The target is a carbohydrate-binding protein from Actinomycetes.

Target sequence: MNRWKSSPHRYPPDYADSWVENSVFAPVAGGYTLHVGYANGSGATASHGLVVNGNSQGVLSYPVTGWDNWQPVSVTLNAGWNTIRLTKGDLHTEVDYLELQ

Starting nanobody, numbered sequentially along the chain: QVQLAESGGGLVQAGGSLRLSCAASGRTSSLFKMGWFRQAPGKERDFVAGIYLSSGTTYYADSVKGRFTITRDNYKNTLYLQMDSLKPEDTAVYYCKGAYTDYDTRSVAEVWGQGTLVTVSS

Structure prediction before any mutation:
């Protein structure tokens, strides 16, 4: 089980023109559940834009939680390496890892 | 790799204060968050407080908010937990935990300290 993080010290994207990007490997093309490890202590739901292989998948929301939580999202991936980009949304959340199920 | 060592535990009377330390050594630049957990006898290990090292954002369990403060000394690679207004229910072994990235695999890994005992007497 791999929990990908593209940079150990990268901040989540908090500015309108900023983004963070990770690569994830899928053994076959198809539907997957992506787990996004996060911590949102902001007091309200935070969010990011989700872009998979250059295609917007809408908004990924992060409910208020404490420490060591995760949010599932369904994605369709190509076989091999895929690019997952998180773009600025509402408020702030820490993003710890990406993991495919 | 990364090693963590806790210190500062001991016996204290209810209402008292204690400060725990967690010294990080090794490849400490790979750490991205650190925290404190505690385990009372017969109980699960529970989250107490955490900090993200780059942003400085802190998190607290509801049971310790307003009484405990997590801080970090950037120069010494040391995490602190200031515990005030201690109660008997705070009696536990306190563990320091770090999360870091293995640069070669881009995978997240975790490391624990050995723990330090805090006993709060009535």
């Amino acid at each position: 089980m791999n929990r990908w993080k593209s940079s150990p010290h990268r901040y989540p994207p908090d500015y309108a023109d900023s983004w963070v990007e990770n690569s994830v490997f899928a053994p076959v093309a198809g539907g997957y559940t992506l787990h996004v490890g996060y911590a949102n202590g902001s007091g309200a739901t935070a969010s990011h834009g989700l872009v998979v292989n250059g295609n917007s998948q809408g908004v990924l929301s992060y409910p208020v939680t404490g420490w060591d939580n995760w949010q599932p999202v369904s994605v369709t991936l190509n076989a091999g390496w895929n690019t997952i980009r998180l773009t600025k949304g509402d408020l702030h959340t820490e993003v710890d890892y990406l993991e495919l199920q | 790799q990364v090693q963590l060592a806790e210190s500062g535990g001991g016996l204290v009377q209810a209402g008292g204060s204690l400060r725990l330390s967690c010294a990080a050594s090794g490849r400490t630049s790979s750490l991205f968050k650190m925290g404190w957990f505690r385990q009372a006898p017969g109980k699960e290990r529970d989250f107490v407080a955490g900090i993200y090292l780059s942003s400085g954002t802190t998190y607290y369990a509801d049971s310790v908010k307003g009484r405990f403060t997590i801080t970090r000394d950037n120069y010494k690679n040391t995490l602190y937990l200031q515990m005030d207004s201690l109660k008997p229910e705070d009696t536990a072994v306190y563990y320091c935990k770090g999360a870091y990235t293995d640069y070669d695999t881009r995978s997240v890994a975790e490391v624990w300290g050995q723990g330090t005992l805090v006993t709060v007497s009535s």

Every structure and binding outcome here is predicted from a modeled interface, and none is measured.

## Design 1: Phe32 to tryptophan

The binder takes tryptophan in place of Phe32, a CDR1 residue that rests against the target's Lys5 and Asp96. Relative to the starting nanobody, predicted binding improves, and this design becomes the baseline. Trp32 keeps both contacts, reaches target Pro8 and hydrogen-bonds to Asp96. The indole probably helps by offering a broader surface together with an NH donor.

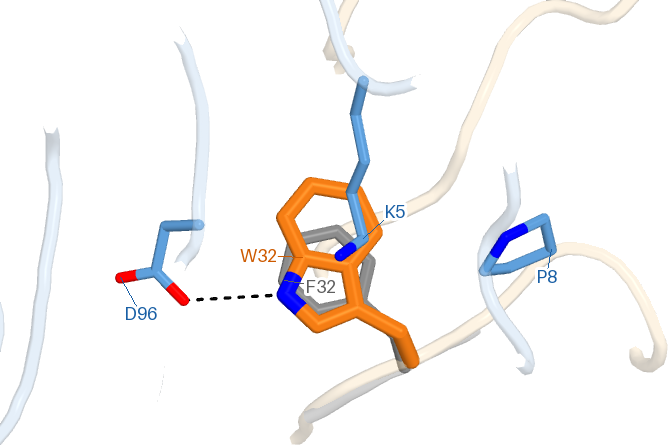
Tryptophan (orange) in place of Phe32 (gray), with target Lys5, Pro8 and Asp96 in blue. Here and below, any dashes link polar atoms that lie close in one sampled model; the description keeps to bonds found in a majority of the models.

## Design 2: Tyr52 to tryptophan

Tryptophan stands in place of Tyr52 in CDR2, which touches target Ala39, Trp67, Glu94 and Asp96 and hydrogen-bonds to the last. The swap renders the binder less potent in the prediction and is dropped. Trp52 keeps those neighbors and adds target Val95, but lacks the hydrogen bond. Extra surface apparently cannot replace a well-placed hydroxyl.

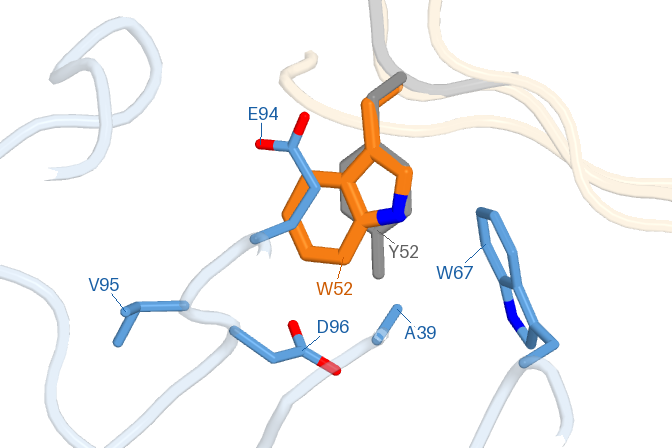
Tryptophan in place of Tyr52, with target Ala39, Trp67, Glu94, Val95 and Asp96.

## Design 3: Tyr59 to phenylalanine

This design has phenylalanine in place of Tyr59. The CDR2 tyrosine lies against target Ala39, Gly41, Gly66 and Trp67, hydrogen-bonding to the backbone of the first two. The variant is predicted to bind more strongly than the baseline and replaces it. Phe59 loses both bonds but keeps the packing and adds target Asn40, while binder Trp32 loses its bond to target Asp96. This patch seems to prefer a plain ring, perhaps because the hydroxyl's bonds do not repay the cost of removing its water.

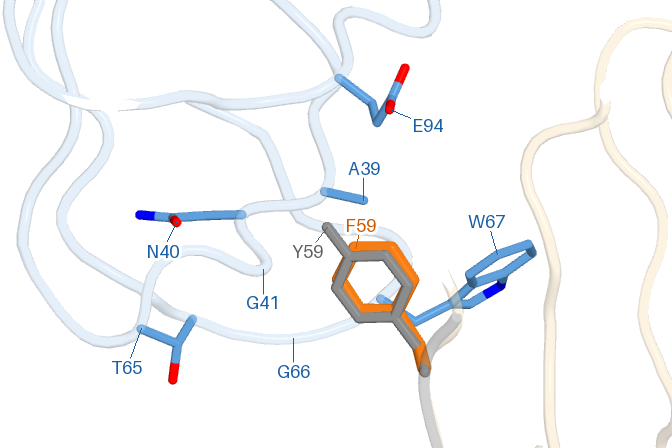
Phenylalanine in place of Tyr59, with target Ala39, Asn40, Gly41, Gly66 and Trp67.

## Design 4: Ser54 to lysine

Lysine goes in place of Ser54, a CDR2 residue that grazes target His9. Predicted binding is essentially unchanged, and the baseline stays. Lys54 lies along target His9 and Tyr11, with a backbone hydrogen bond to Tyr11. The cost of restraining a flexible chain may offset these contacts.

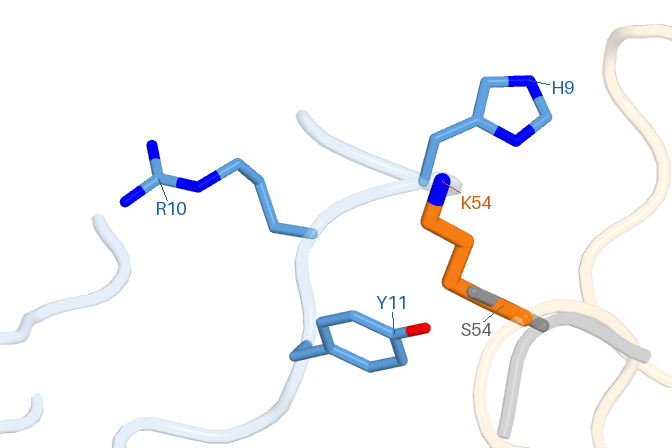
Lysine in place of Ser54, with target His9, Arg10 and Tyr11.

## Design 5: Tyr52 to asparagine

Asparagine in place of Tyr52 sets a small amide where the ring meets target Ala39, Trp67, Glu94 and Asp96. The swap is predicted to make the binder far less potent and is not kept. No reliable bound arrangement emerges, so new contacts cannot be assigned. Asparagine is probably too short to span the same residues.

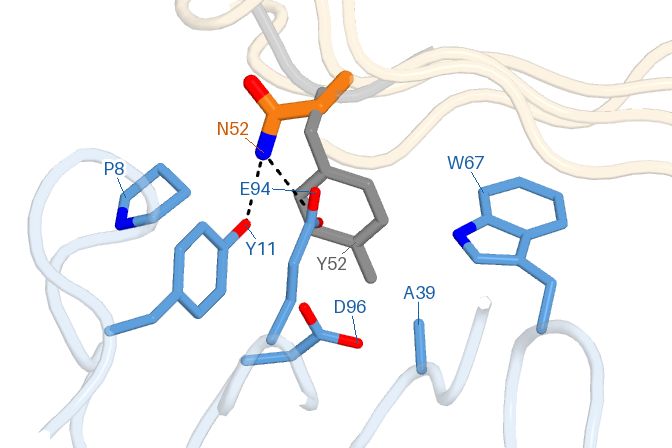
Asparagine in place of Tyr52, with target Ala39, Trp67, Glu94 and Asp96.

## Design 6: Tyr52 to arginine

Arginine in place of Tyr52 brings a positive charge to a position that touches the target's acidic Glu94 and Asp96. This variant is expected to bind much more weakly than the baseline, which stands. Its placement on the target is uncertain. Complementary charge appears to be no substitute for the shape of the tyrosine.

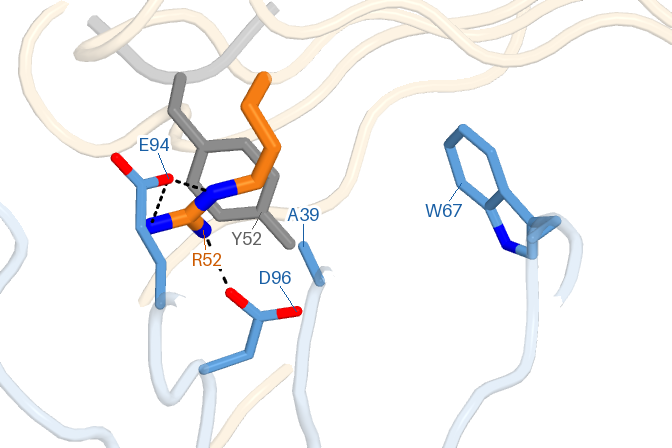
Arginine in place of Tyr52, with target Ala39, Trp67, Glu94 and Asp96.

## Design 7: Val108 to glutamine

In CDR3, glutamine goes in place of Val108, which leans on target Arg3 and shares a backbone-to-backbone hydrogen bond with it. Predicted binding deteriorates, so valine stays. Gln108 loses both interactions and only brushes target Lys5, Asp96 and Tyr97. The polar chain seems to find no firm seat in exchange.

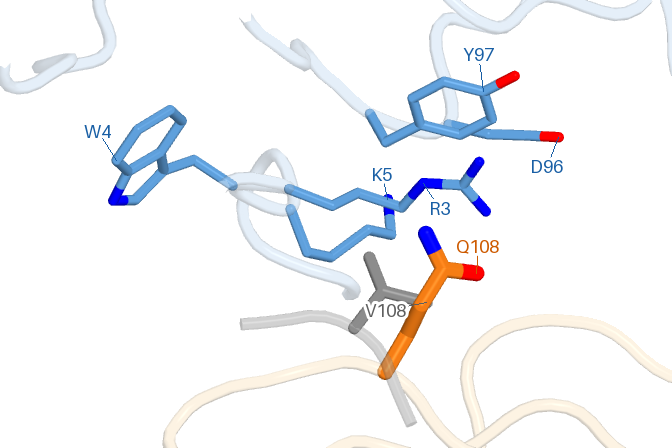
Glutamine in place of Val108, with target Arg3, Lys5, Asp96 and Tyr97.

## Design 8: Val108 to isoleucine

Isoleucine in place of Val108 adds one carbon to the side chain beside target Arg3. The swap leaves predicted potency about the same and is not carried forward. Ile108 also gives up Arg3, but settles against target Lys5 and Tyr97. This new packing plausibly makes up for the lost contact and backbone bond.

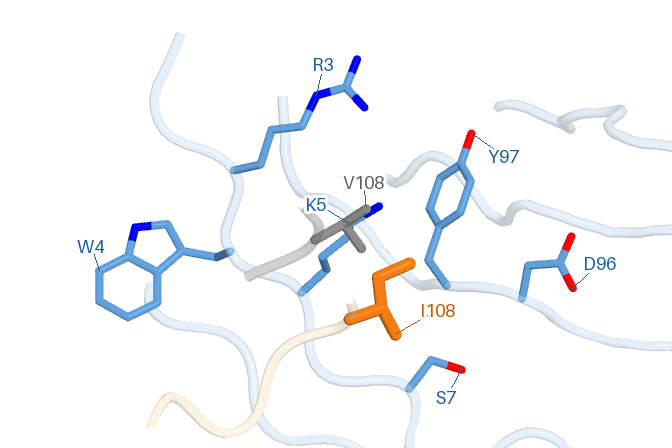
Isoleucine in place of Val108, with target Arg3, Lys5 and Tyr97.

## Design 9: Thr105 to methionine

Methionine stands in place of Thr105, a CDR3 residue in faint contact with target Trp4. The variant is computed to bind about as strongly as the baseline, which is retained. Met105 finds no stable partner, although binder Trp32 regains its bond to target Asp96 and binder Thr101 meets target Lys5. Position 105 probably contributes little itself.

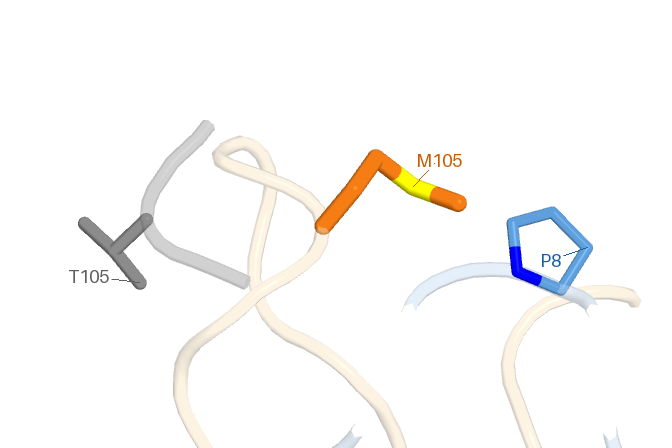
Methionine in place of Thr105, with target Pro8 and the old binder laid onto the new pose.

## Design 10: Tyr52 to valine

Valine in place of Tyr52 substitutes a short, branched chain for the ring that contacts target Ala39, Trp67, Glu94 and Asp96. Predicted binding falls sharply, and the baseline holds. Val52 reaches only Glu94, and binder Ser55 and Thr57 both lose their hydrogen bonds to that residue. The ring may therefore also position its own loop.

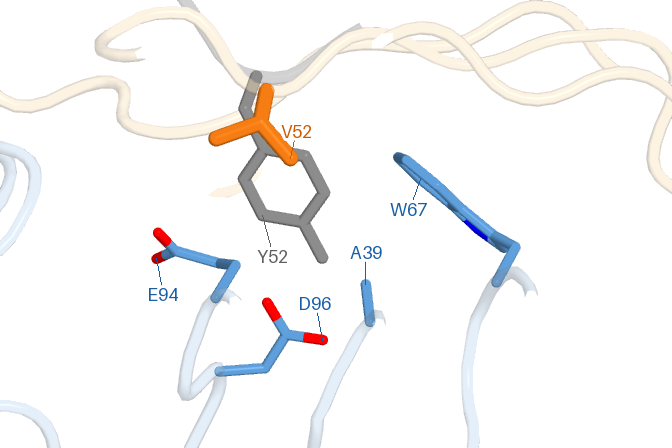
Valine in place of Tyr52, with target Ala39, Trp67, Glu94 and Asp96.

## Design 11: Trp32 to lysine

Lysine goes in place of Trp32, which in the baseline rests on target Lys5 and Asp96. The swap renders the modeled binder far less potent and is discarded. Lys32 trades that packing for a hydrogen bond to the backbone of target Val95, and binder Val108 loses its bond to target Arg3. Loss of the aromatic surface is the likely cause, possibly compounded by repulsion from Lys5.

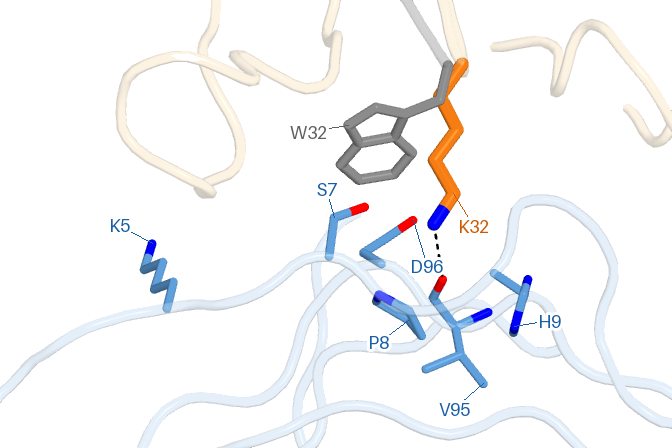
Lysine in place of Trp32, with target Lys5, Pro8, Val95 and Asp96.

## Design 12: Tyr52 to lysine

Lysine in place of Tyr52 offers a flexible amine where the tyrosine covers target Trp67 and hydrogen-bonds to target Asp96. The variant is predicted to bind far less strongly than the baseline and is set aside. It has no dependable position on the target. As with arginine, a possible salt bridge seems unable to compensate for the ring.

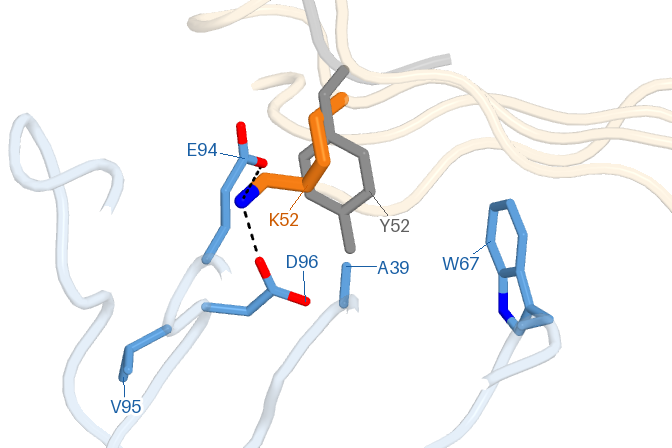
Lysine in place of Tyr52, with target Ala39, Trp67, Glu94 and Asp96.

## Design 13: Gly50 to asparagine

Asparagine in place of Gly50 adds a side chain where CDR2 just skims target Trp67. Predicted binding deteriorates greatly, so glycine remains. Asn50 presses on Trp67 and the binder shifts: its Tyr52 and Phe59 lose that tryptophan, while its Phe37 and Lys97 meet it instead. Glycine probably leaves the room that Trp67 needs to sit against the CDR2 rings.

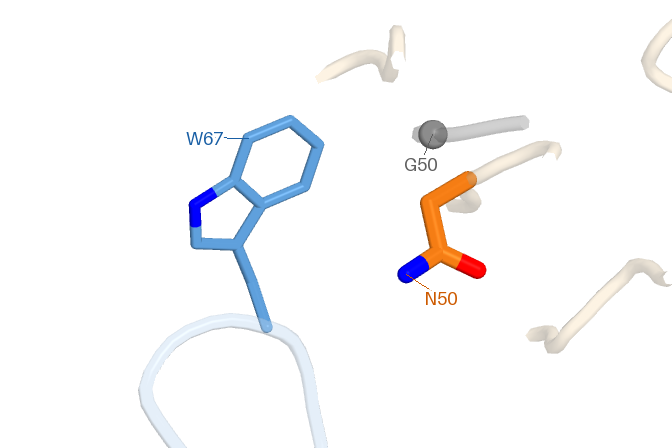
Asparagine in place of Gly50, with target Trp67.

## Design 14: Thr101 to isoleucine

Isoleucine stands in place of Thr101, a CDR3 residue that lightly touches target Lys5. The swap is predicted to make the binder more potent, and it joins Trp32 and Phe59 in the baseline. Ile101 fits against target Lys5 and Pro8, and binder Trp32 recovers its hydrogen bond to target Asp96. A nonpolar side chain likely suits the proline ring and the hydrocarbon stem of the lysine.

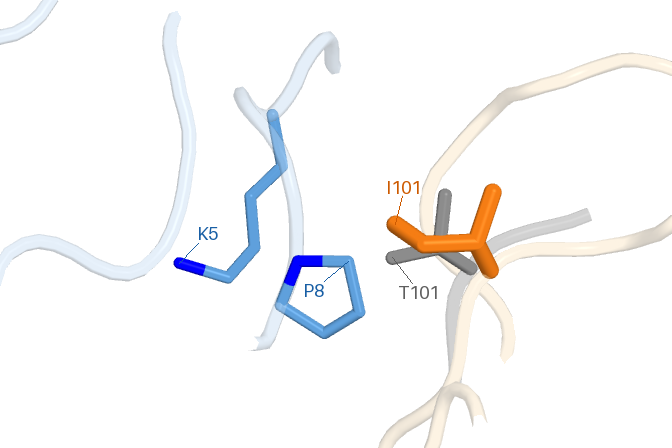
Isoleucine in place of Thr101, with target Lys5 and Pro8.

## Design 15: Val108 to tyrosine

Tyrosine in place of Val108 puts a large ring at the position that touches and hydrogen-bonds to target Arg3. The variant is expected to bind less strongly than the new baseline and is dropped. Tyr108 contacts target Arg3, Lys5 and Tyr97, but the backbone bond disappears, as does one from binder Ser29 to target His9. The bulk may disturb how the loops sit.

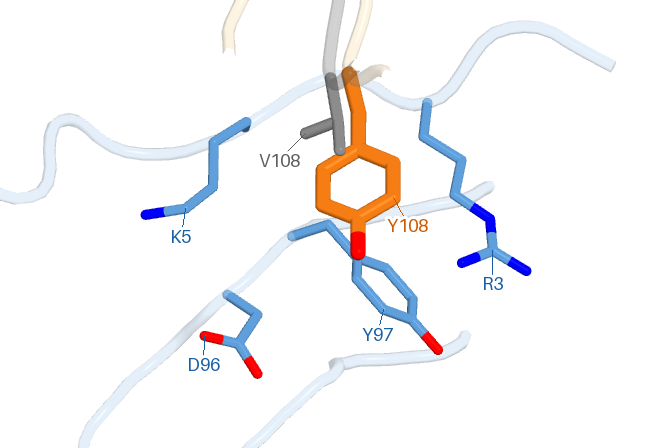
Tyrosine in place of Val108, with target Arg3, Lys5, Asp96 and Tyr97.

## Design 16: Phe59 to serine

Serine goes in place of Phe59, whose ring covers target Ala39, Asn40, Gly41, Gly66 and Trp67. Predicted binding drops steeply, and the baseline is kept. The modeled complex is too uncertain to show new contacts. Serine presumably leaves most of this patch uncovered.

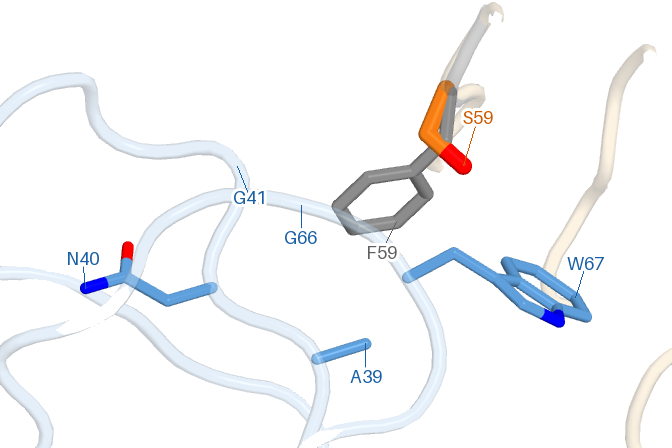
Serine in place of Phe59, laid onto the earlier design's pose, with target Ala39, Asn40, Gly41, Gly66 and Trp67.

## Design 17: Phe59 to tyrosine

Tyrosine in place of Phe59 returns the original hydroxyl to the ring lying on target Ala39, Asn40, Gly41, Gly66 and Trp67. The swap lowers predicted potency, so phenylalanine stays. Tyr59 keeps all this packing and again hydrogen-bonds to the backbone of Ala39 and Gly41. Elsewhere, binder Tyr103 and Arg106 gain interactions, while binder Ser54 leaves target Tyr11. The contacts alone do not explain the decline, though it agrees with design 3 and a possible cost of burying the hydroxyl.

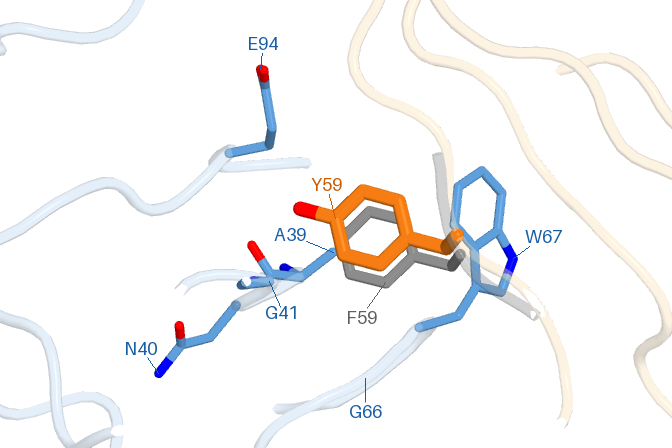
Tyrosine in place of Phe59, with target Ala39, Asn40, Gly41, Gly66 and Trp67.

## What the target wants

The best design carries Trp32, Phe59 and Ile101. Its interface is modeled with confidence, and it is predicted to bind far more strongly than the starting nanobody.

Its sequence: QVQLAESGGGLVQAGGSLRLSCAASGRTSSLWKMGWFRQAPGKERDFVAGIYLSSGTTFYADSVKGRFTITRDNYKNTLYLQMDSLKPEDTAVYYCKGAYIDYDTRSVAEVWGQGTLVTVSS

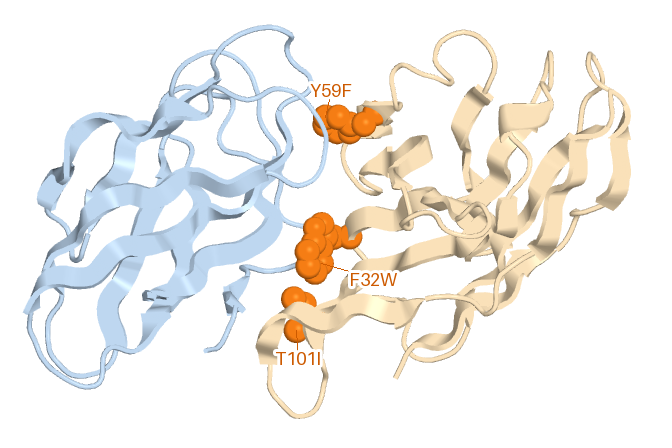
The whole final complex, with the target pale blue, the binder pale orange and the side chains that differ from the start as orange spheres.

The predictions favor an interface carried by the binder's aromatic residues. Position 52 calls for tyrosine, whose ring meets target Trp67 and whose hydroxyl reaches target Asp96. Position 59 does best with phenylalanine, against target Ala39 and the neighboring glycine-containing loops. Tryptophan at 32 and nonpolar isoleucine at 101 together cover target Lys5 and Pro8. Around them, binder Lys33 forms salt bridges with target Asp68 and Asp96, and binder Ser55 and Thr57 hydrogen-bond to target Glu94, although no swap tests these residues directly.

The predictions also favor glycine at binder position 50 and a compact, branched nonpolar residue at 108, while 54 and 105 are indifferent to the swaps tried. They argue against replacing the aromatic rings with small or positively charged side chains, even beside the target's acidic residues, and against crowding target Trp67. On this surface, added contacts or hydrogen bonds do not by themselves mean stronger predicted binding, and the fit of each side chain appears to matter more.